Researcher: The surface this nanobody covers is an exposed strand with neighbouring loops and a helix, on a MoaD/ThiS family protein from an Anaerolineae bacterium. Both chains are numbered sequentially, without antibody numbering.

Target: MNPFHPFPQSVDSALLQVGVRMANAMHVRVRIFATLLRHVPDLRPGTFLDMDLPQGATILDLIQRLQLPVEEVKVAFVNGRSRPFDWPLQEGDEVGLFPAIAGG

Starting nanobody: QVQLVESGGGLVQAGDSLRLACAASGITRRIYAMGWFRQAPGKEREYIARISVDVGATYYADSVKGRYTISRDNAKNTAYLQMNSLKPEDTANYYCAAALFIASENVEESFRYWGQGTQVTVSS

Folding the sequences together gives this model.
Amino acid sequence: MNPFHPFPQSVDSALLQVGVRMANAMHVRVRIFATLLRHVPDLRPGTFLDMDLPQGATILDLIQRLQLPVEEVKVAFVNGRSRPFDWPLQEGDEVGLFPAIAGG
Amino acid sequence: QVQLVESGGGLVQAGDSLRLACAASGITRRIYAMGWFRQAPGKEREYIARISVDVGATYYADSVKGRYTISRDNAKNTAYLQMNSLKPEDTANYYCAAALFIASENVEESFRYWGQGTQVTVSS
Repeated sequence: MNPFHPFPQSVDSALLQVGVRMANAMHVRVRIFATLLRHVPDLRPGTFLDMDLPQGATILDLIQRLQLPVEEVKVAFVNGRSRPFDWPLQEGDEVGLFPAIAGG
Repeated sequence: QVQLVESGGGLVQAGDSLRLACAASGITRRIYAMGWFRQAPGKEREYIARISVDVGATYYADSVKGRYTISRDNAKNTAYLQMNSLKPEDTANYYCAAALFIASENVEESFRYWGQGTQVTVSS
């Protein structure tokens, strides 16, 4: 779509938002579970975090930008499916990060 | 703890420009976003602008869009708010704020570190 298309309000706002994100950034949403929450004080359990990342960023990049200890993250889900930490993320992905669970 | 110090406020005339700065110090964890809020006398605090530190993505409230520009200098841990075409309605105490993360459902409450504010007064 031409970013100067005169139609919906999202086109004018999307010129600012989409152009910036499509040019050099992508947006993902992240949930952080269980004991990992101690690294994100005052976050309500189950709350999504908004994260703007460079294009091509991986799950590992996300973990590092959230300042979580990588060794404490055991499993990462992207859109409900487990993925390795070198998995490249895409615009609109929903990521879940889980620690090792006792009794496992 | 992160400490934020605003500067650049003052008295200006309608139509003038003003540039605010917010220097962050005491950083032991990376700041994800810096933002600006303002509070006019007798009004609730208004969230007016944000910039994400890593990628520079911005947000502006409709009340200031097109007149204000947020920017940052990551080497100095400083955010700037360029305010153009100022109106008497822009008179407020301006606060810098920082967030370690942004919760999707509670963007404004995600800002946990606050400066003491700098007064901007726009005379007609």

Modeller: The binder's CDR3 runs along target F48 to D50, CDR2 sits around target D52 and reaches R65 on the helix, and CDR1 meets M51, D52 and Q67. All structures and outcomes here are computed, and none has been checked by experiment.

Researcher: Take N106→G with R112→K in CDR3. N106 has no steady contact, while R112 forms a salt bridge with target D42. Is this variant a predicted improvement?

Modeller: Yes, an improvement, and both replacements are carried forward. The pose shifts, and neither new residue touches the target steadily, so the contacts don't explain the gain.

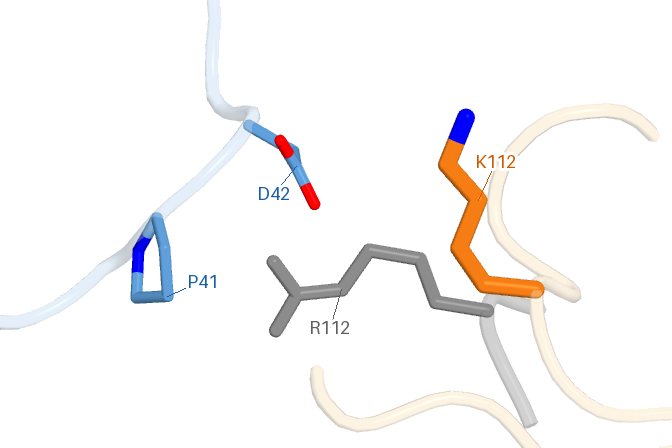
R112→K near target P41 and D42, with the old side chain gray, the new one orange and target residues blue. Throughout, dashed lines are the polar contacts of just the one model drawn; the text goes by what most predictions agree on, which may be fewer bonds.

Researcher: The backbone of CDR1's R30 hydrogen-bonds to target Q67. Tell me if R30→S compromises binding relative to the best design so far.

Modeller: Yes, predicted binding is compromised. The binder shifts and serine only grazes Q67, so the lost hydrogen bond may be the cost.

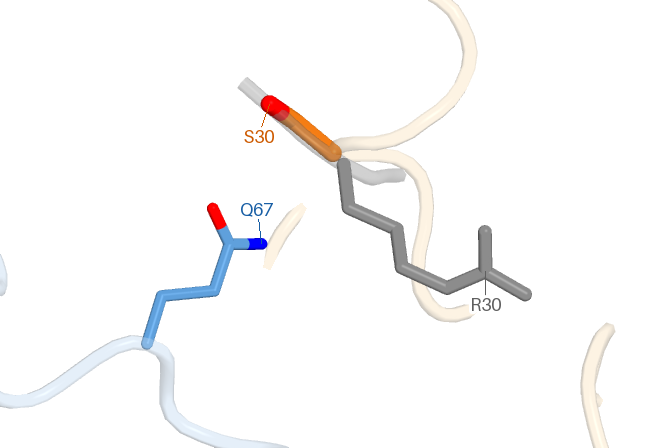
R30→S beside target Q67.

Researcher: I102 in CDR3 rests against target D50, and their backbones hydrogen-bond. Briefly: I102→G and binding?

Modeller: It is predicted to impair it severely, leaving no reliable pose. Glycine can still make backbone bonds, but its flexibility probably undermines the strand-like pairing.

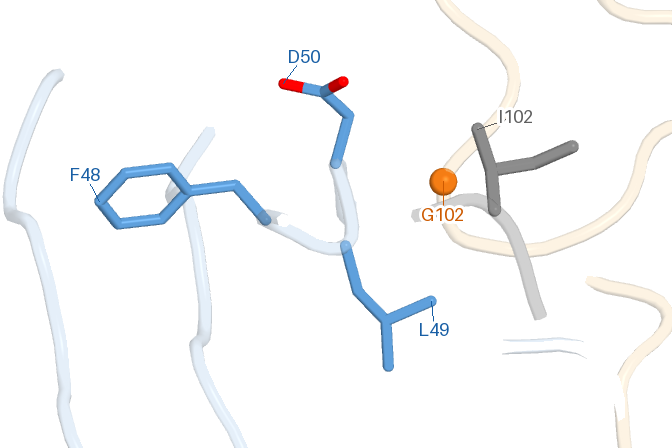
I102→G beside target F48, L49 and D50.

Researcher: Consider S52→N with S104→K. Binder S52 in CDR2 rests on target D52. S104 in CDR3 lies against target F48, pairs backbones with it, and makes further hydrogen bonds to that backbone and to D50. Is binding raised, lowered or preserved?

Modeller: Lowered sharply, in the prediction. N52 hardly reaches D52, and I102 slips off D50. K104 keeps the backbone pairing but loses serine's other bonds and brings positive charge close to target R29. Either replacement could contribute.

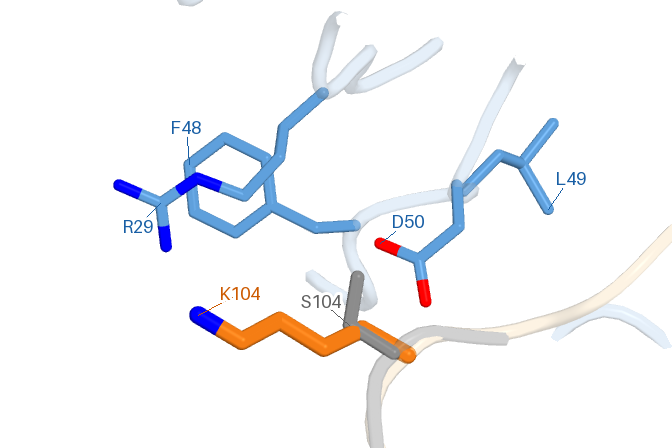
S104→K among target R29, F48, L49 and D50.

Researcher: Tag R50→N, V55→W and I102→M together as better, worse or a tie. In CDR2, R50 forms a salt bridge with target D52, and V55 nestles among A25, D52, L53 and P54. I102 pairs with D50.

Modeller: Predicted far worse, with no dependable pose. Tryptophan may overfill valine's site, but the charge partner for D52 goes too, and the effects can't be separated.

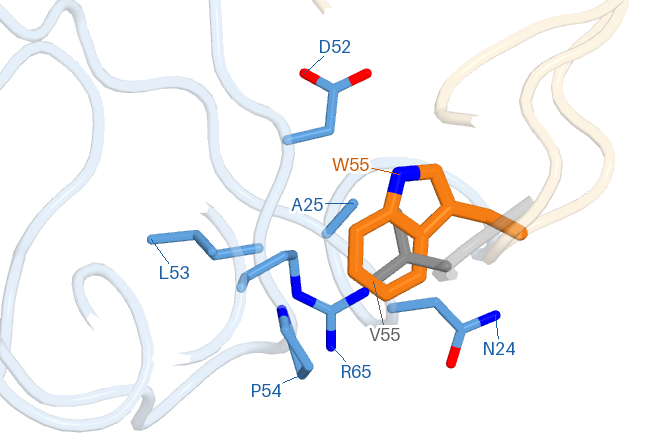
V55→W beside target A25, D52, L53 and P54.

Researcher: Do R30→N, Y32→F and T58→S improve binding? R30 bonds to target Q67, CDR1's Y32 lies on M51 and hydrogen-bonds to D52, and CDR2's T58 has no steady contact.

Modeller: No, predicted binding is about the same, so they aren't kept. N30 bonds to Q67, F32 lies across D50 to D52, and S58 brushes R21. New hydrogen bonds from binder I31 to target R65 and binder Y59 to target D52 may offset losing tyrosine's.

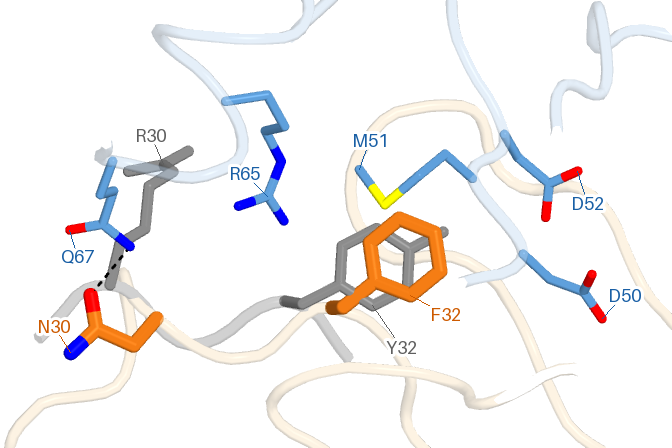
Y32→F and R30→N near target D50, M51, D52 and Q67.

Researcher: Tell me if S52→G with I102→F compromises binding. The old residues sit against target D52 and D50, respectively.

Modeller: Yes, heavily, by prediction, and no convincing pose emerges. Glycine removes the side chain facing D52, and a ring may fit poorly beside D50, though neither change is isolated.

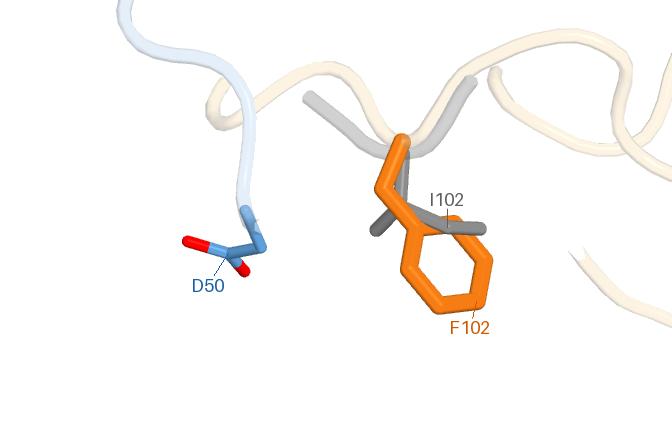
I102→F beside target D50, with the variant laid onto the earlier pose.

Researcher: Binder R29 in CDR1 hydrogen-bonds to the backbone of target H39, V55 sits by A25 and P54, and I102 pairs with D50. Briefly: R29→Y, V55→Y and I102→W?

Modeller: They are expected to impair binding greatly, and the placement becomes uncertain. Rings replacing compact, branched side chains at 55 and 102 could crowd the strand, but no single replacement can be blamed.

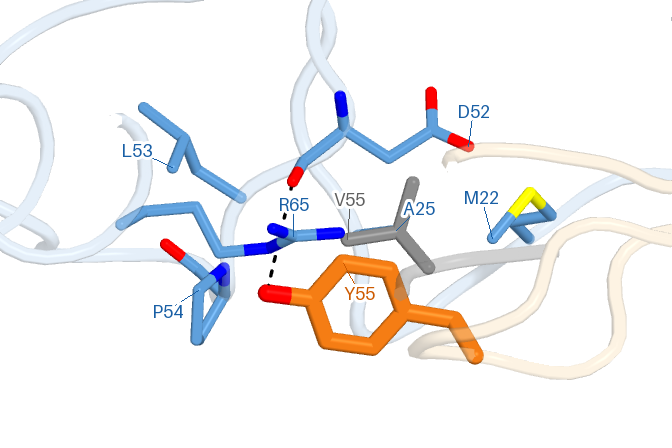
V55→Y near target A25, D52, L53 and P54.

Researcher: Consider I102→V with S104→F, where the old residues hydrogen-bond along target F48 and D50. Is binding raised, lowered or preserved?

Modeller: The prediction lowers it greatly. Both backbone pairings survive, F104 leans on target R29 and F48, and binder S52 and Y59 gain bonds to D52. Losing serine's hydroxyl is a plausible cause, though valine may share the cost.

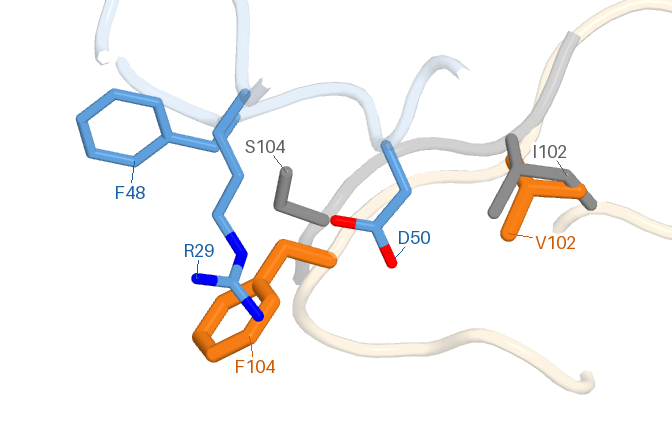
S104→F and I102→V near target R29, F48 and D50, with the old binder laid onto the new pose.

Researcher: Tag S52→R with I102→E as better, worse or a tie. Binder S52 touches target D52, and I102 touches D50.

Modeller: Far worse in the model, with no trustworthy pose. Glutamate could repel D50, and arginine, although opposite in charge to D52, may be too long for this spot.

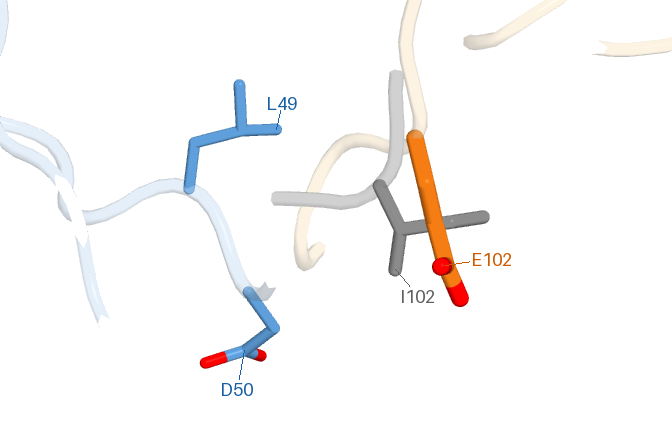
I102→E beside target L49 and D50.

Researcher: G56 in CDR2 just brushes target M22. Is G56→F an improvement?

Modeller: No, predicted binding is neither better nor worse, and glycine stays. The ring skims target L15, V20, R21 and M22, apparently burying too little surface to help.

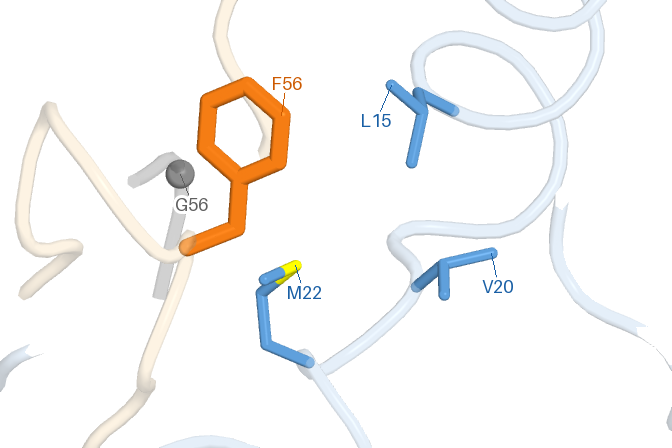
G56→F near target L15, V20 and M22.

Researcher: Tell me if R29→W with G56→M compromises binding. Binder R29 bonds to the target's H39 backbone, and G56 grazes M22.

Modeller: Yes, predicted binding suffers. M56 settles against target R21, but W29 only skims Q67, and binder R30 loses its bond there. Since position 56 tolerates phenylalanine, the disturbance in CDR1 seems the likelier cause.

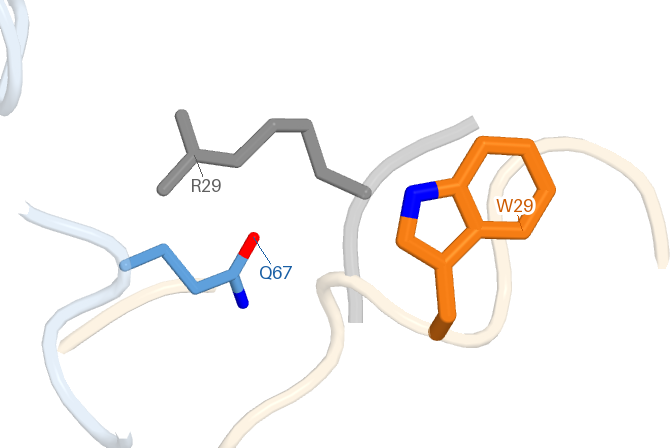
R29→W near target Q67, with the old binder laid onto the new pose.

Researcher: R30 bonds to target Q67, CDR2's A57 touches D52, and CDR3's F101 covers V40, P41, L43 and L49. Briefly: R30→S, A57→V and F101→V?

Modeller: They improve predicted binding, and all are carried forward. S30 keeps the backbone bond this time, V57 rests on D52, and V101 touches V40 and L49. Binder K112 gains a salt bridge with D42, while I102 stops leaning on D50. Since R30→S alone is unfavorable, the valines may let the binder seat better, though neither earns individual credit.

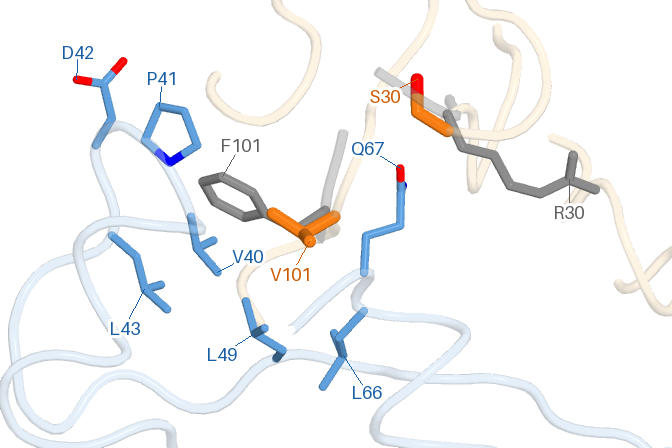
F101→V and R30→S near target V40, L43, L49 and Q67.

Researcher: Consider S52→D. Binder S52 now only grazes target D52. Is binding raised, lowered or preserved?

Modeller: Lowered steeply, the model predicts. Two negative charges end up close together, and their repulsion probably drives the shift that breaks the bond from binder Y32 to D52 and the bridge from K112 to D42.

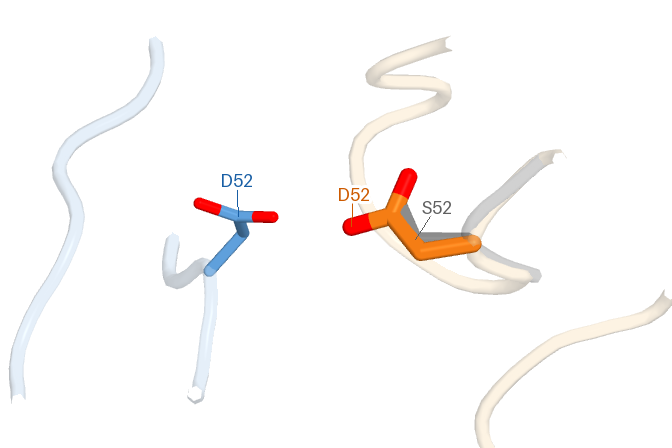
Binder S52→D beside target D52, with the old binder laid onto the new pose.

Researcher: T58 has no steady contact with the target. Tag T58→A as better, worse or a tie.

Modeller: Predicted better, and it is kept. Alanine makes no steady contact either, but binder S52 and Y59 now hydrogen-bond to target D52, while Y32 loses a bond to it. The benefit seems indirect, perhaps through how CDR2 sits.

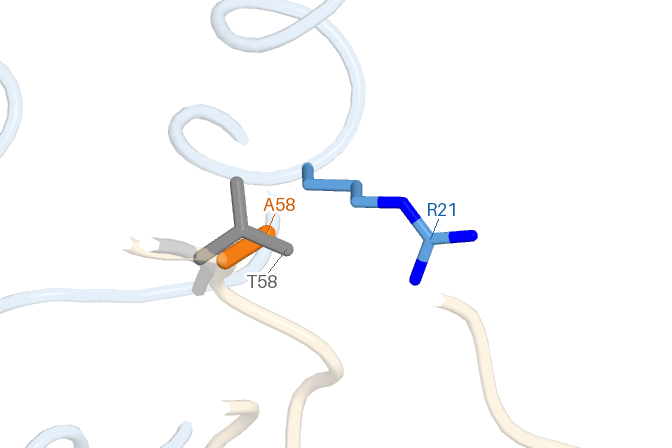
T58→A near target R21.

Researcher: S104 still hydrogen-bonds to the target's F48 backbone and to D50. Is S104→Y an improvement?

Modeller: No, a large predicted regression. Tyrosine keeps the backbone pairing and lies against target R29, F48 and D50, but serine's other bonds vanish. As with lysine and phenylalanine, extra bulk apparently can't substitute for a hydroxyl close to the backbone.

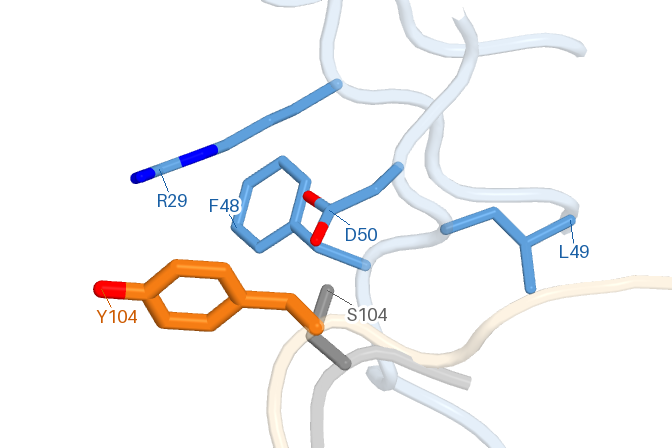
S104→Y among target R29, F48, L49 and D50.

Researcher: Binder S52 now hydrogen-bonds to target D52, and V101 touches V40 and L49. Tell me if S52→R with V101→F compromises binding.

Modeller: Yes, severely in the prediction, with no reliable pose. Earlier designs accommodate F101, so arginine is the stronger suspect, though it never appears alone.

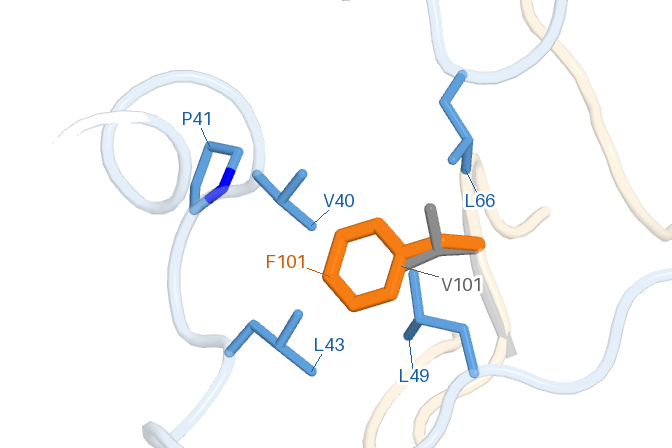
V101→F near target V40, P41, L43 and L49, with the variant laid onto the earlier pose.

Researcher: Which design is best overall?

Modeller: The one carrying R30→S, A57→V, T58→A, F101→V, N106→G and R112→K. It has a confidently modelled interface and far better predicted binding than the start.

Its sequence: QVQLVESGGGLVQAGDSLRLACAASGITRSIYAMGWFRQAPGKEREYIARISVDVGVAYYADSVKGRYTISRDNAKNTAYLQMNSLKPEDTANYYCAAALVIASEGVEESFKYWGQGTQVTVSS

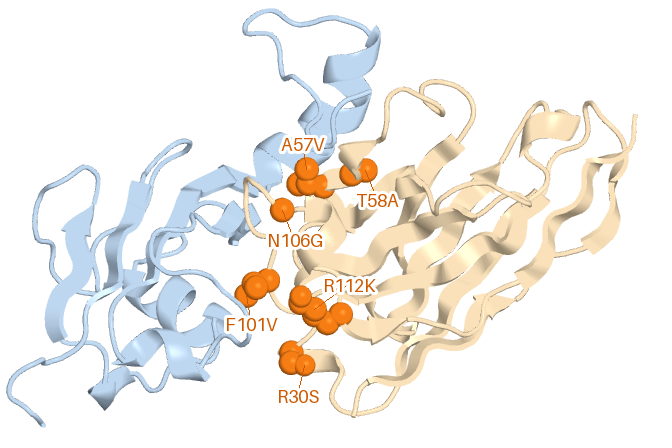
The whole final complex, with the target pale blue, the binder pale orange and side chains that differ from the start as orange spheres.

Researcher: What does this target want from a binder?

Modeller: The predictions favor CDR3 pairing its backbone with target F48 and D50, using isoleucine at 102 and serine's short hydroxyl at 104. A hydrophobic residue at 101 covers target V40 and L49, and valine suffices.

Around target D52, they favor hydrogen-bond donors, a small serine at binder 52 and tyrosine at 59, with compact valines at 55 and 57 and alanine at 58. Binder Y32 lies on target M51, while binder D54 and the I31 backbone hold target R65.

They disfavor glycine at 102, long or aromatic side chains at 104, and negative charge facing target D52. Bulk at binder 52, 55 and 102 also looks risky, although that evidence comes only from combined replacements.